Student: The target is a GPW/gp25 family protein from Alteromonadales, with this sequence: MWQGMNKSTGRKITDAEHISQSVTDIITTPIGSRVMRRNYGSYVPRLLDYPQNNATRMRLIAATVMALTDFEPRIRVRKVEIYADKGGKMLMTINADRADSGEMLTLENIRMTTA

The starting binder is this nanobody: QLQLVESGGGLVQAGGSMRLSCAASGSIENYIMGWHRQAPGKQRELVAAIVGNVTLYDDSVKGRFTISRDNTKNTVYLQMNSLKVEDTAVYYCARIDLIGGVWYVYWGQGTQVTVSS

Here is the predicted structure of the unmutated complex.
Amino acid sequence: MWQGMNKSTGRKITDAEHISQSVTDIITTPIGSRVMRRNYGSYVPRLLDYPQNNATRMRLIAATVMALTDFEPRIRVRKVEIYADKGGKMLMTINADRADSGEMLTLENIRMTTA
Amino acid sequence: QLQLVESGGGLVQAGGSMRLSCAASGSIENYIMGWHRQAPGKQRELVAAIVGNVTLYDDSVKGRFTISRDNTKNTVYLQMNSLKVEDTAVYYCARIDLIGGVWYVYWGQGTQVTVSS
Repeated sequence: MWQGMNKSTGRKITDAEHISQSVTDIITTPIGSRVMRRNYGSYVPRLLDYPQNNATRMRLIAATVMALTDFEPRIRVRKVEIYADKGGKMLMTINADRADSGEMLTLENIRMTTA
Repeated sequence: QLQLVESGGGLVQAGGSMRLSCAASGSIENYIMGWHRQAPGKQRELVAAIVGNVTLYDDSVKGRFTISRDNTKNTVYLQMNSLKVEDTAVYYCARIDLIGGVWYVYWGQGTQVTVSS
């Protein structure tokens, strides 16, 4: 944790944390699951039930890009990497640019499911 | 009636390069575009895809193949470098739609790529 960080450093970490939280929420929320926003979320959770091959990987990446384009306008996605950790949990790393500044940021180790 | 027409295939020596093109009869800008390949006796497999500014590659071609597109010409490209005999296949252009959580794929006719040793 970043204890004792200056206001400028804390500001950048806070912004990245807010974006990371939003990205994670979008990716892990099944479309149709929010009563007040039934179009909010992504198709990623549905795709985790598919056989895990290169076609499914493409679909996961596409679903991620489409959802973030719709619901997280503060970034422009450049790359999505999908992998598994030692326990077999599916993870995602997203390389993006800030839409307002062009500054690069990396959103690492995003779990594609809440479990 | 979307039509996808691949071109640029042919015979090439191992280590060589080749560029495939896929001309679409309609817009490709807001769609997922991909190249798949099918070797004799094998299932069709994804080689590369592009959506927005994001590209995806099969591990076997990463670093050697580059997908790109020109939205104003409704054309998708696959630049293939350092070709190997294992890259021999029919290559298919595809437009891939996600509608209601279901993936629909529209295929081109395919173009043969043959890599000789």

Tutor: Every structure here is computed, and every binding outcome is inferred from those predictions rather than measured.

Student: Is binding preserved, improved, or reduced following V51E and G100D in the binder?

Tutor: Reduced, by prediction. The swaps put acidic side chains in CDR2 and CDR3, but neither this candidate nor the start can be placed reliably on the target, so contacts cannot explain the loss. The start remains the parent, the design each new candidate is built on and compared with.

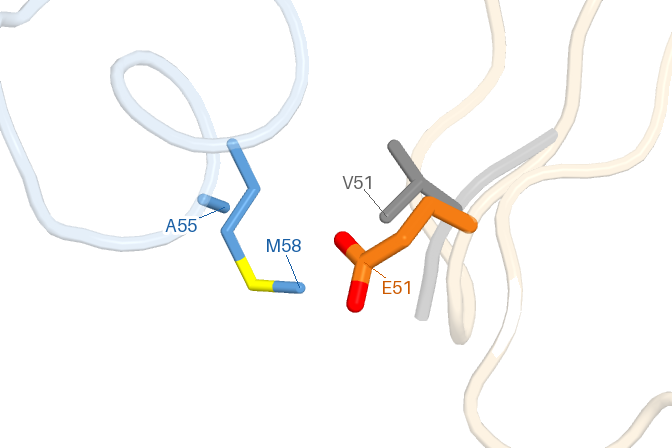
V51E near target A55 and M58, with the old binder laid onto the new pose, the old side chain gray, the new one orange and target residues blue. Throughout, dashed lines are the polar contacts of just the one model drawn; the text follows the consensus of the predictions, so the two can differ.

Student: Estimate whether V105Y improves, impairs, or maintains binding.

Tutor: It likely improves it greatly. Where the parent's placement is uncertain, this candidate has Y105, in CDR3, hydrogen bonding to target R59. Tyrosine offers reach and a hydroxyl that valine lacks, which may help anchor the loop. This becomes the parent.

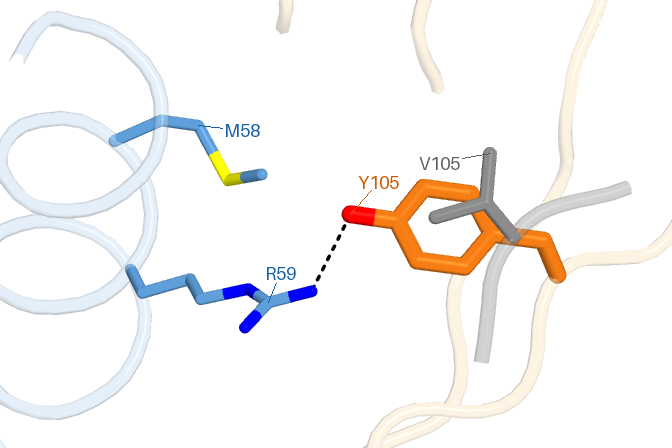
V105Y beside target M58 and R59.

Student: Are V51F and N53Q together likely to hurt the interaction?

Tutor: Yes, they likely hurt it. In CDR2, F51 keeps valine's contacts with target A62 and V65 and adds M66, while binder I32 loses M66 and meets target M58. Binder N53 grazes target R76, V77 and R78, but Q53 grazes only R78. The ring may crowd its neighbors, though neither swap can be blamed alone.

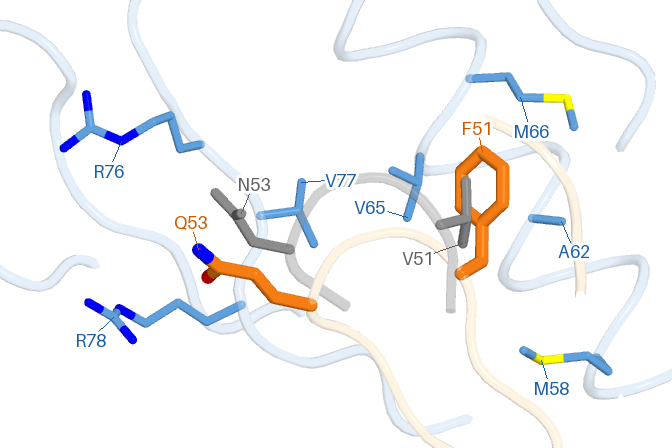
V51F and N53Q with target A62, V65, M66 and R76 to R78.

Student: What happens to binding if we go with N30K and N53E?

Tutor: It is predicted to improve. Binder position 30, in CDR1, has no lasting target contact before or after. E53 replaces asparagine's faint touches by lying against target R78 and forming a salt bridge with it. That charge pairing is a plausible reason, although the swaps are not tested separately. Both carry forward into the new parent.

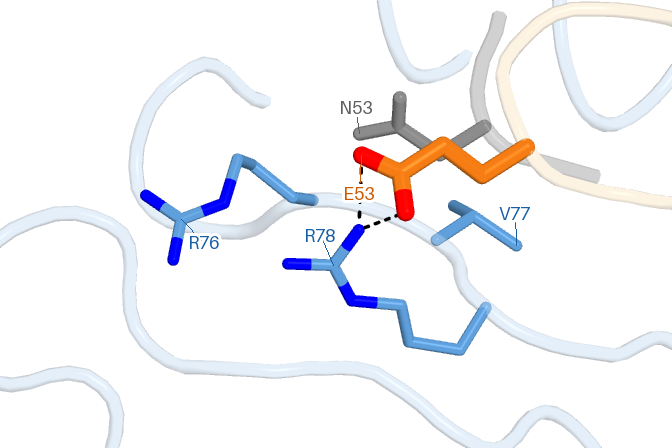
N53E beside target R76, V77 and R78.

Student: Does V51L reduce how well the binder holds onto the target?

Tutor: Yes, the predicted hold is reduced. Leucine touches the target helix at A62 and V65, as valine does, and also reaches M66. More contact need not mean a better fit, and the shorter, beta-branched valine may suit this space better.

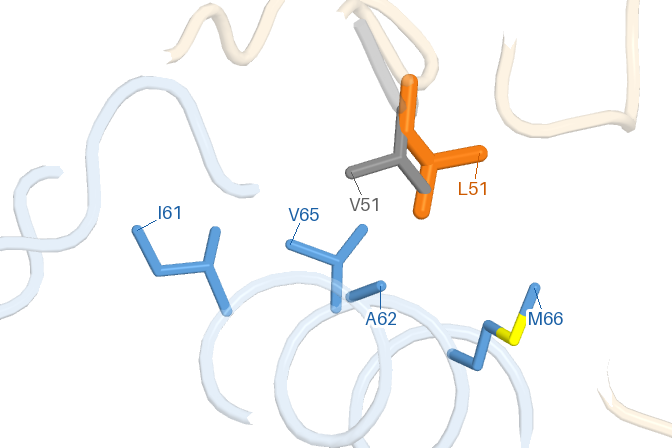
V51L with target I61, A62, V65 and M66.

Student: Is binding preserved, improved, or reduced following L98I?

Tutor: Sharply reduced, in the prediction. Either side chain at this CDR3 position rests against target Y43 and M66, so the contacts don't explain the drop. Isoleucine branches closer to the backbone, which might strain the loop. L98 stays.

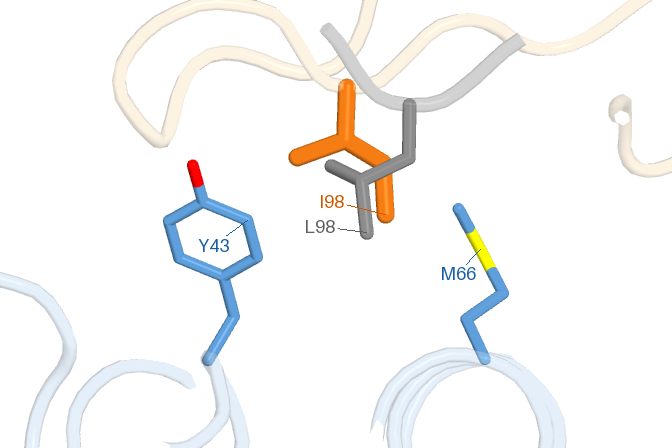
L98I beside target Y43 and M66.

Student: Estimate whether W103Y improves, impairs, or maintains binding.

Tutor: It likely impairs it severely. W103, in CDR3, lies against target R59 and A62. Tyrosine keeps R59, hydrogen bonds to its backbone and adds target L47, but loses A62. The new bond apparently cannot make up for tryptophan's broad ring system.

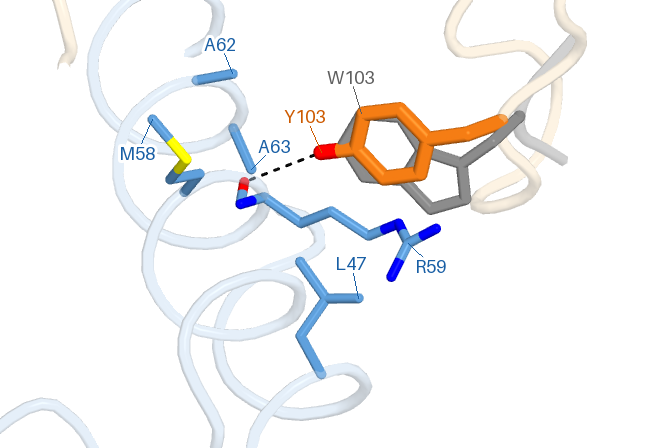
W103Y with target L47, R59, A62 and A63.

Student: Is W103F likely to hurt the interaction?

Tutor: Yes, it likely does. Phenylalanine keeps target R59 but gives up A62. Hydrogen bonds from binder D58 to target N54 and from binder Y105 to target R59 also disappear, suggesting that a smaller ring alters how the binder sits.

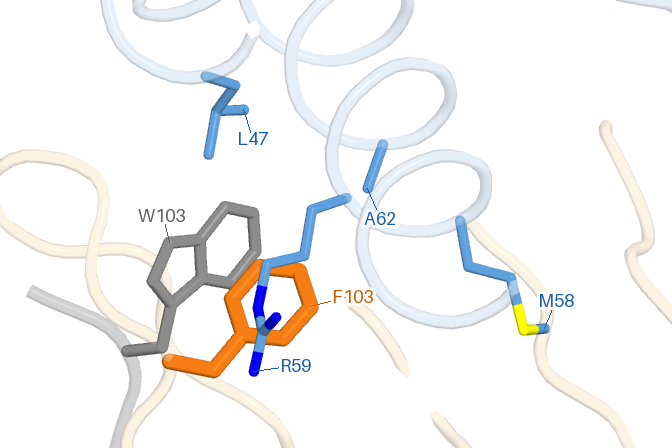
W103F with target L47, M58, R59 and A62.

Student: What happens to binding with D58L and Y105D?

Tutor: Predicted binding gets much weaker. In CDR2, L58 loses the aspartate's hydrogen bond to target N54. D105 only brushes target R59, despite their opposite charges, where tyrosine makes a hydrogen bond. Binder V54 also leaves target K79. With two polar links gone together, each swap's share is unclear.

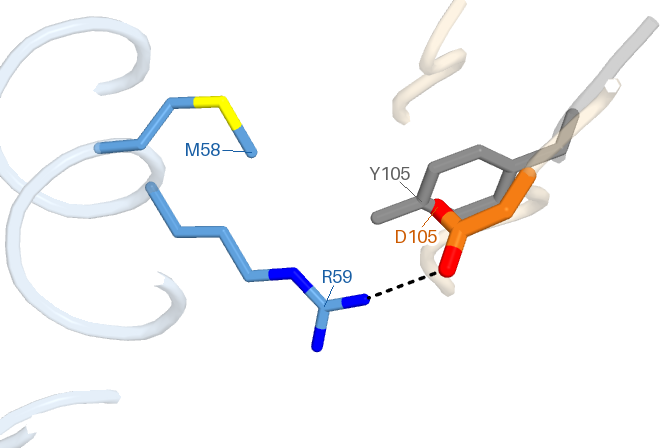
Y105D near target M58 and R59.

Student: Do I99S and W103F together loosen the binder's hold?

Tutor: Yes, the modelled hold is looser. In CDR3, I99 has no stable target contact, and serine only skims target Y43. F103 again loses target A62. The backbone of binder G100 gains hydrogen bonds to target Y43 and R46, yet this candidate, like W103F alone, trails the parent.

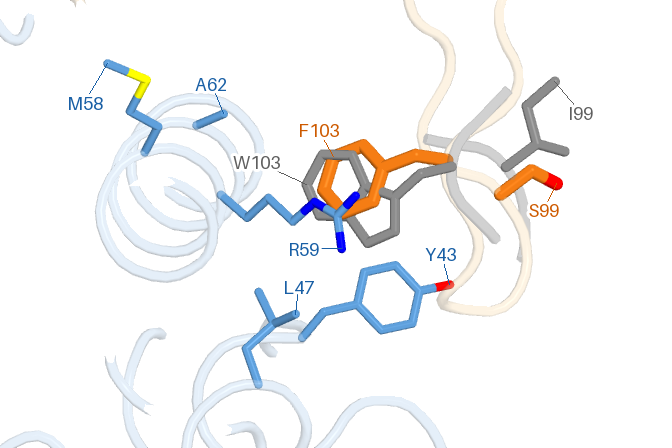
I99S and W103F with target Y43, L47, R59 and A62.

Student: Is binding preserved, improved, or reduced following Y105M?

Tutor: Greatly reduced, as computed. The hydrogen bond to target R59 disappears, methionine finds no steady partner, and binder V54 loses target K79. A long, flexible side chain seems a poor substitute for a rigid ring with a polar tip.

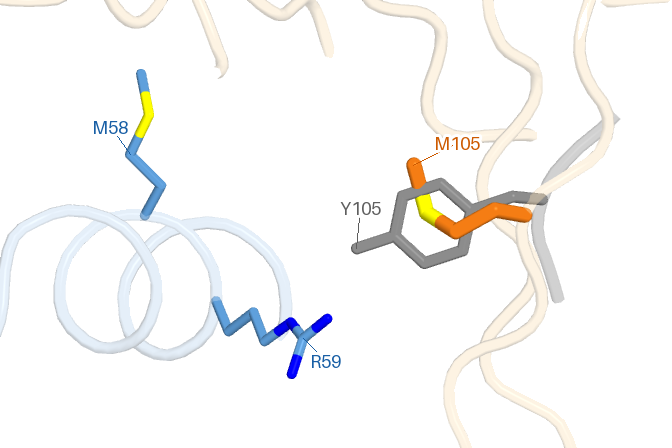
Y105M near target M58 and R59.

Student: Estimate whether V51A improves, impairs, or maintains binding.

Tutor: It likely impairs it. Alanine still touches target A62 and V65, but binder V54 loses target K79 and binder L98 loses target M66. Since both alanine and leucine fall short, valine's intermediate size may be what keeps the surrounding contacts aligned.

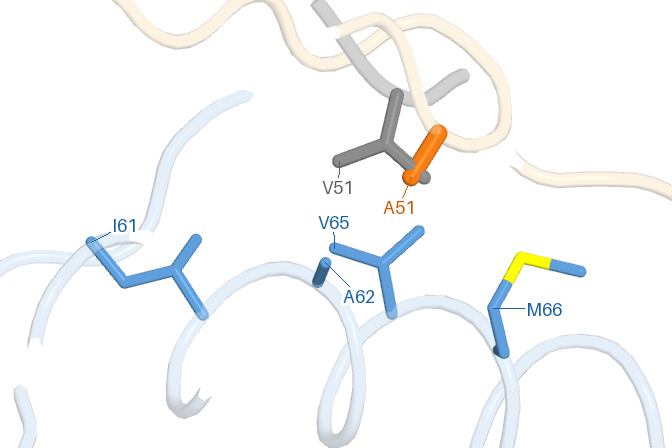
V51A with target I61, A62, V65 and M66.

Student: Is I32Y likely to hurt the interaction?

Tutor: Yes, it likely hurts it badly. I32, in CDR1, nestles against target A62 and M66, whereas tyrosine keeps only A62. Binder L98 also loses M66, and binder D58 loses its bond to target N54. The ring may be too bulky for this nonpolar patch.

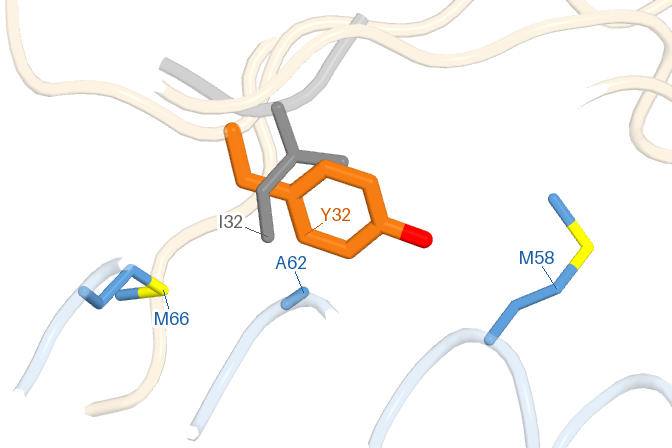
I32Y with target M58, A62 and M66.

Student: What happens to binding if we go with V51K?

Tutor: It is expected to get far weaker. Lysine keeps target V65 but trades A62 for M66. Placing a charge against these nonpolar side chains probably costs it favorable interactions with water, with no salt bridge in return. The parent keeps V51.

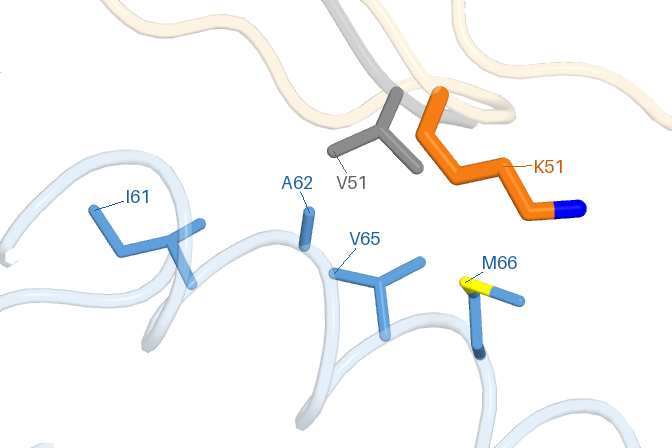
V51K with target I61, A62, V65 and M66.

Student: Does L56F reduce the binder's hold on the target?

Tutor: No, the predicted hold becomes firmer. L56, in CDR2, contacts target M58 and I61, and phenylalanine keeps both while extending to N54 and R57. Binder A49 also gains target M58, although binder W103 loses target A62. The flat ring seems to cover this helix face more fully. This candidate becomes the parent.

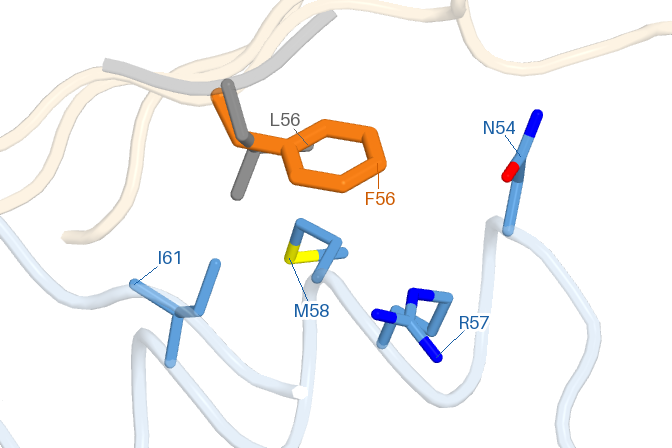
L56F with target N54, R57, M58 and I61.

Student: Is binding preserved, improved, or reduced following G101A?

Tutor: Reduced, by prediction. This CDR3 position keeps its backbone hydrogen bond to target Y43, and alanine adds packing against target Y43 and R46. Those gains don't account for the result. Perhaps the loop needs glycine's backbone freedom.

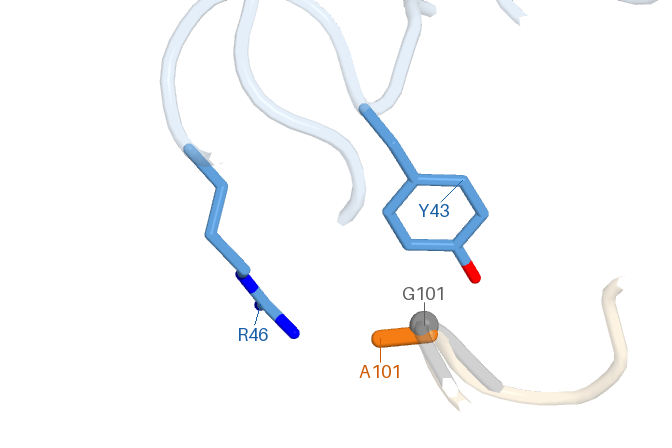
G101A beside target Y43 and R46.

Student: Estimate whether Y105L improves, impairs, or maintains binding.

Tutor: It likely impairs it. In this parent, Y105 both leans against target R59 and hydrogen bonds to it, while leucine makes no lasting contact. As with methionine, nonpolar bulk alone appears insufficient.

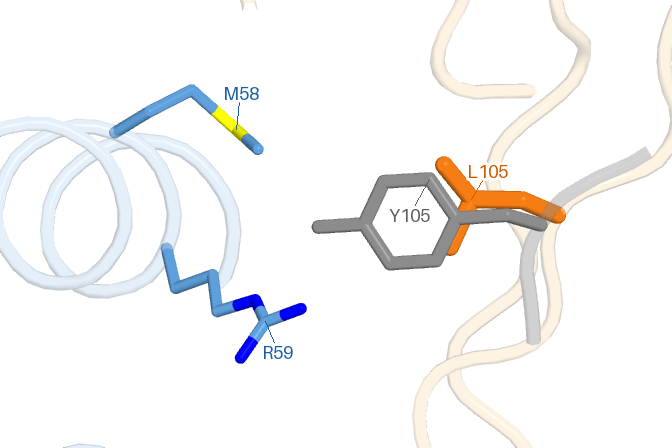
Y105L near target M58 and R59.

Student: Are A49I and D58Y likely to hurt the interaction?

Tutor: Yes, the predicted damage is large. Both sit in CDR2. I49 touches target M58 just as alanine does, while Y58 loses the hydrogen bond to target N54 and finds no replacement. Binder W103 also loses target L47. The missing bond, the added bulk or both could be responsible.

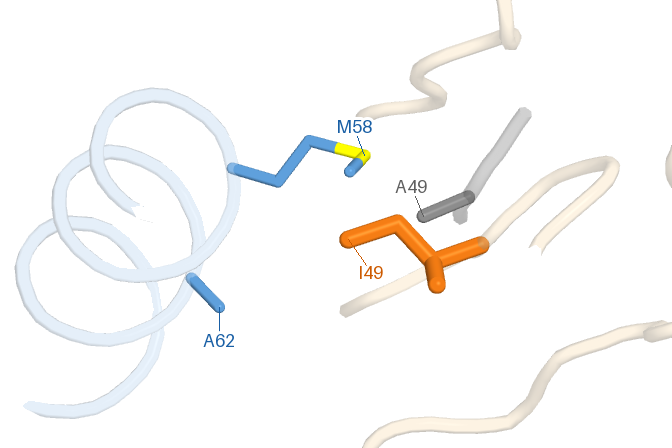
A49I near target M58 and A62.

Student: What happens to binding with I32L and W103Y?

Tutor: Modelled binding gets weaker. L32 keeps target A62 but exchanges M66 for M58. Y103 retains target L47 and R59 and adds a hydrogen bond to the R59 backbone, while binder G101 loses its bond to target Y43. W103Y alone fares badly in an earlier parent, so it may contribute, but the effect of I32L is unresolved. Neither is kept.

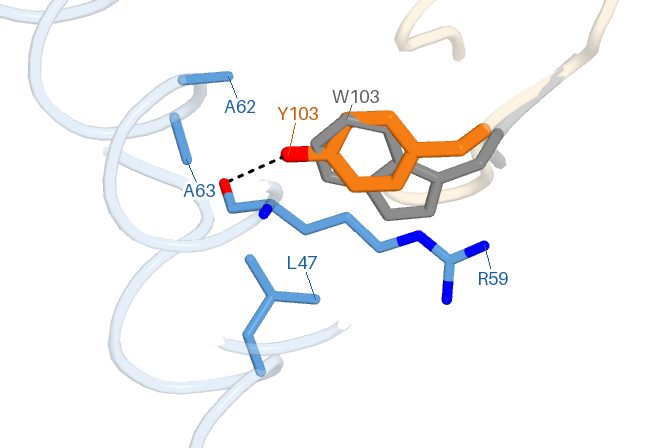
W103Y with target L47, R59, A62 and A63.

Student: Which candidate is best overall?

Tutor: The one carrying N30K, N53E, L56F and V105Y. It is predicted to bind far better than the start, with a confidently modelled interface. Its sequence is: QLQLVESGGGLVQAGGSMRLSCAASGSIEKYIMGWHRQAPGKQRELVAAIVGEVTFYDDSVKGRFTISRDNTKNTVYLQMNSLKVEDTAVYYCARIDLIGGVWYYYWGQGTQVTVSS

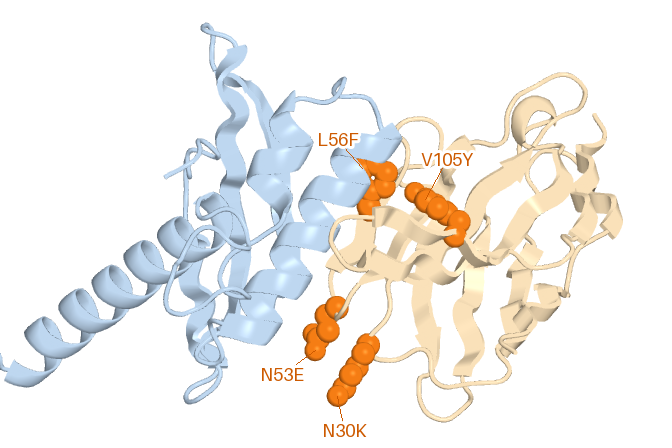
The whole final complex, with the target pale blue, the binder pale orange and side chains that differ from the start as orange spheres.

Student: What does this target want from a binder?

Tutor: The predictions favor closely fitted nonpolar side chains along the target helix bearing M58, I61, A62, V65 and M66. On the binder, that means an aromatic F56, a compact V51, I32 and L98, supported by A49 and framework L46. Binder V54 spans that helix and the target strand at V77 to K79.

Around this patch, they favor two binder aromatics at target R59: the broad W103 and the hydrogen-bonding Y105. They also favor glycine at binder position 101, whose backbone bonds to target Y43. Binder E53 pairs with target R78 and binder D58 with target N54, though the support for those two acids comes only from paired swaps.

They disfavor a charge or a change of size at binder position 51, tyrosine at 32, isoleucine at 98, smaller rings at 103 and nonaromatic residues at 105. Even a conservative swap that keeps or adds contacts can weaken predicted binding here, so side-chain shape deserves as much attention as chemistry.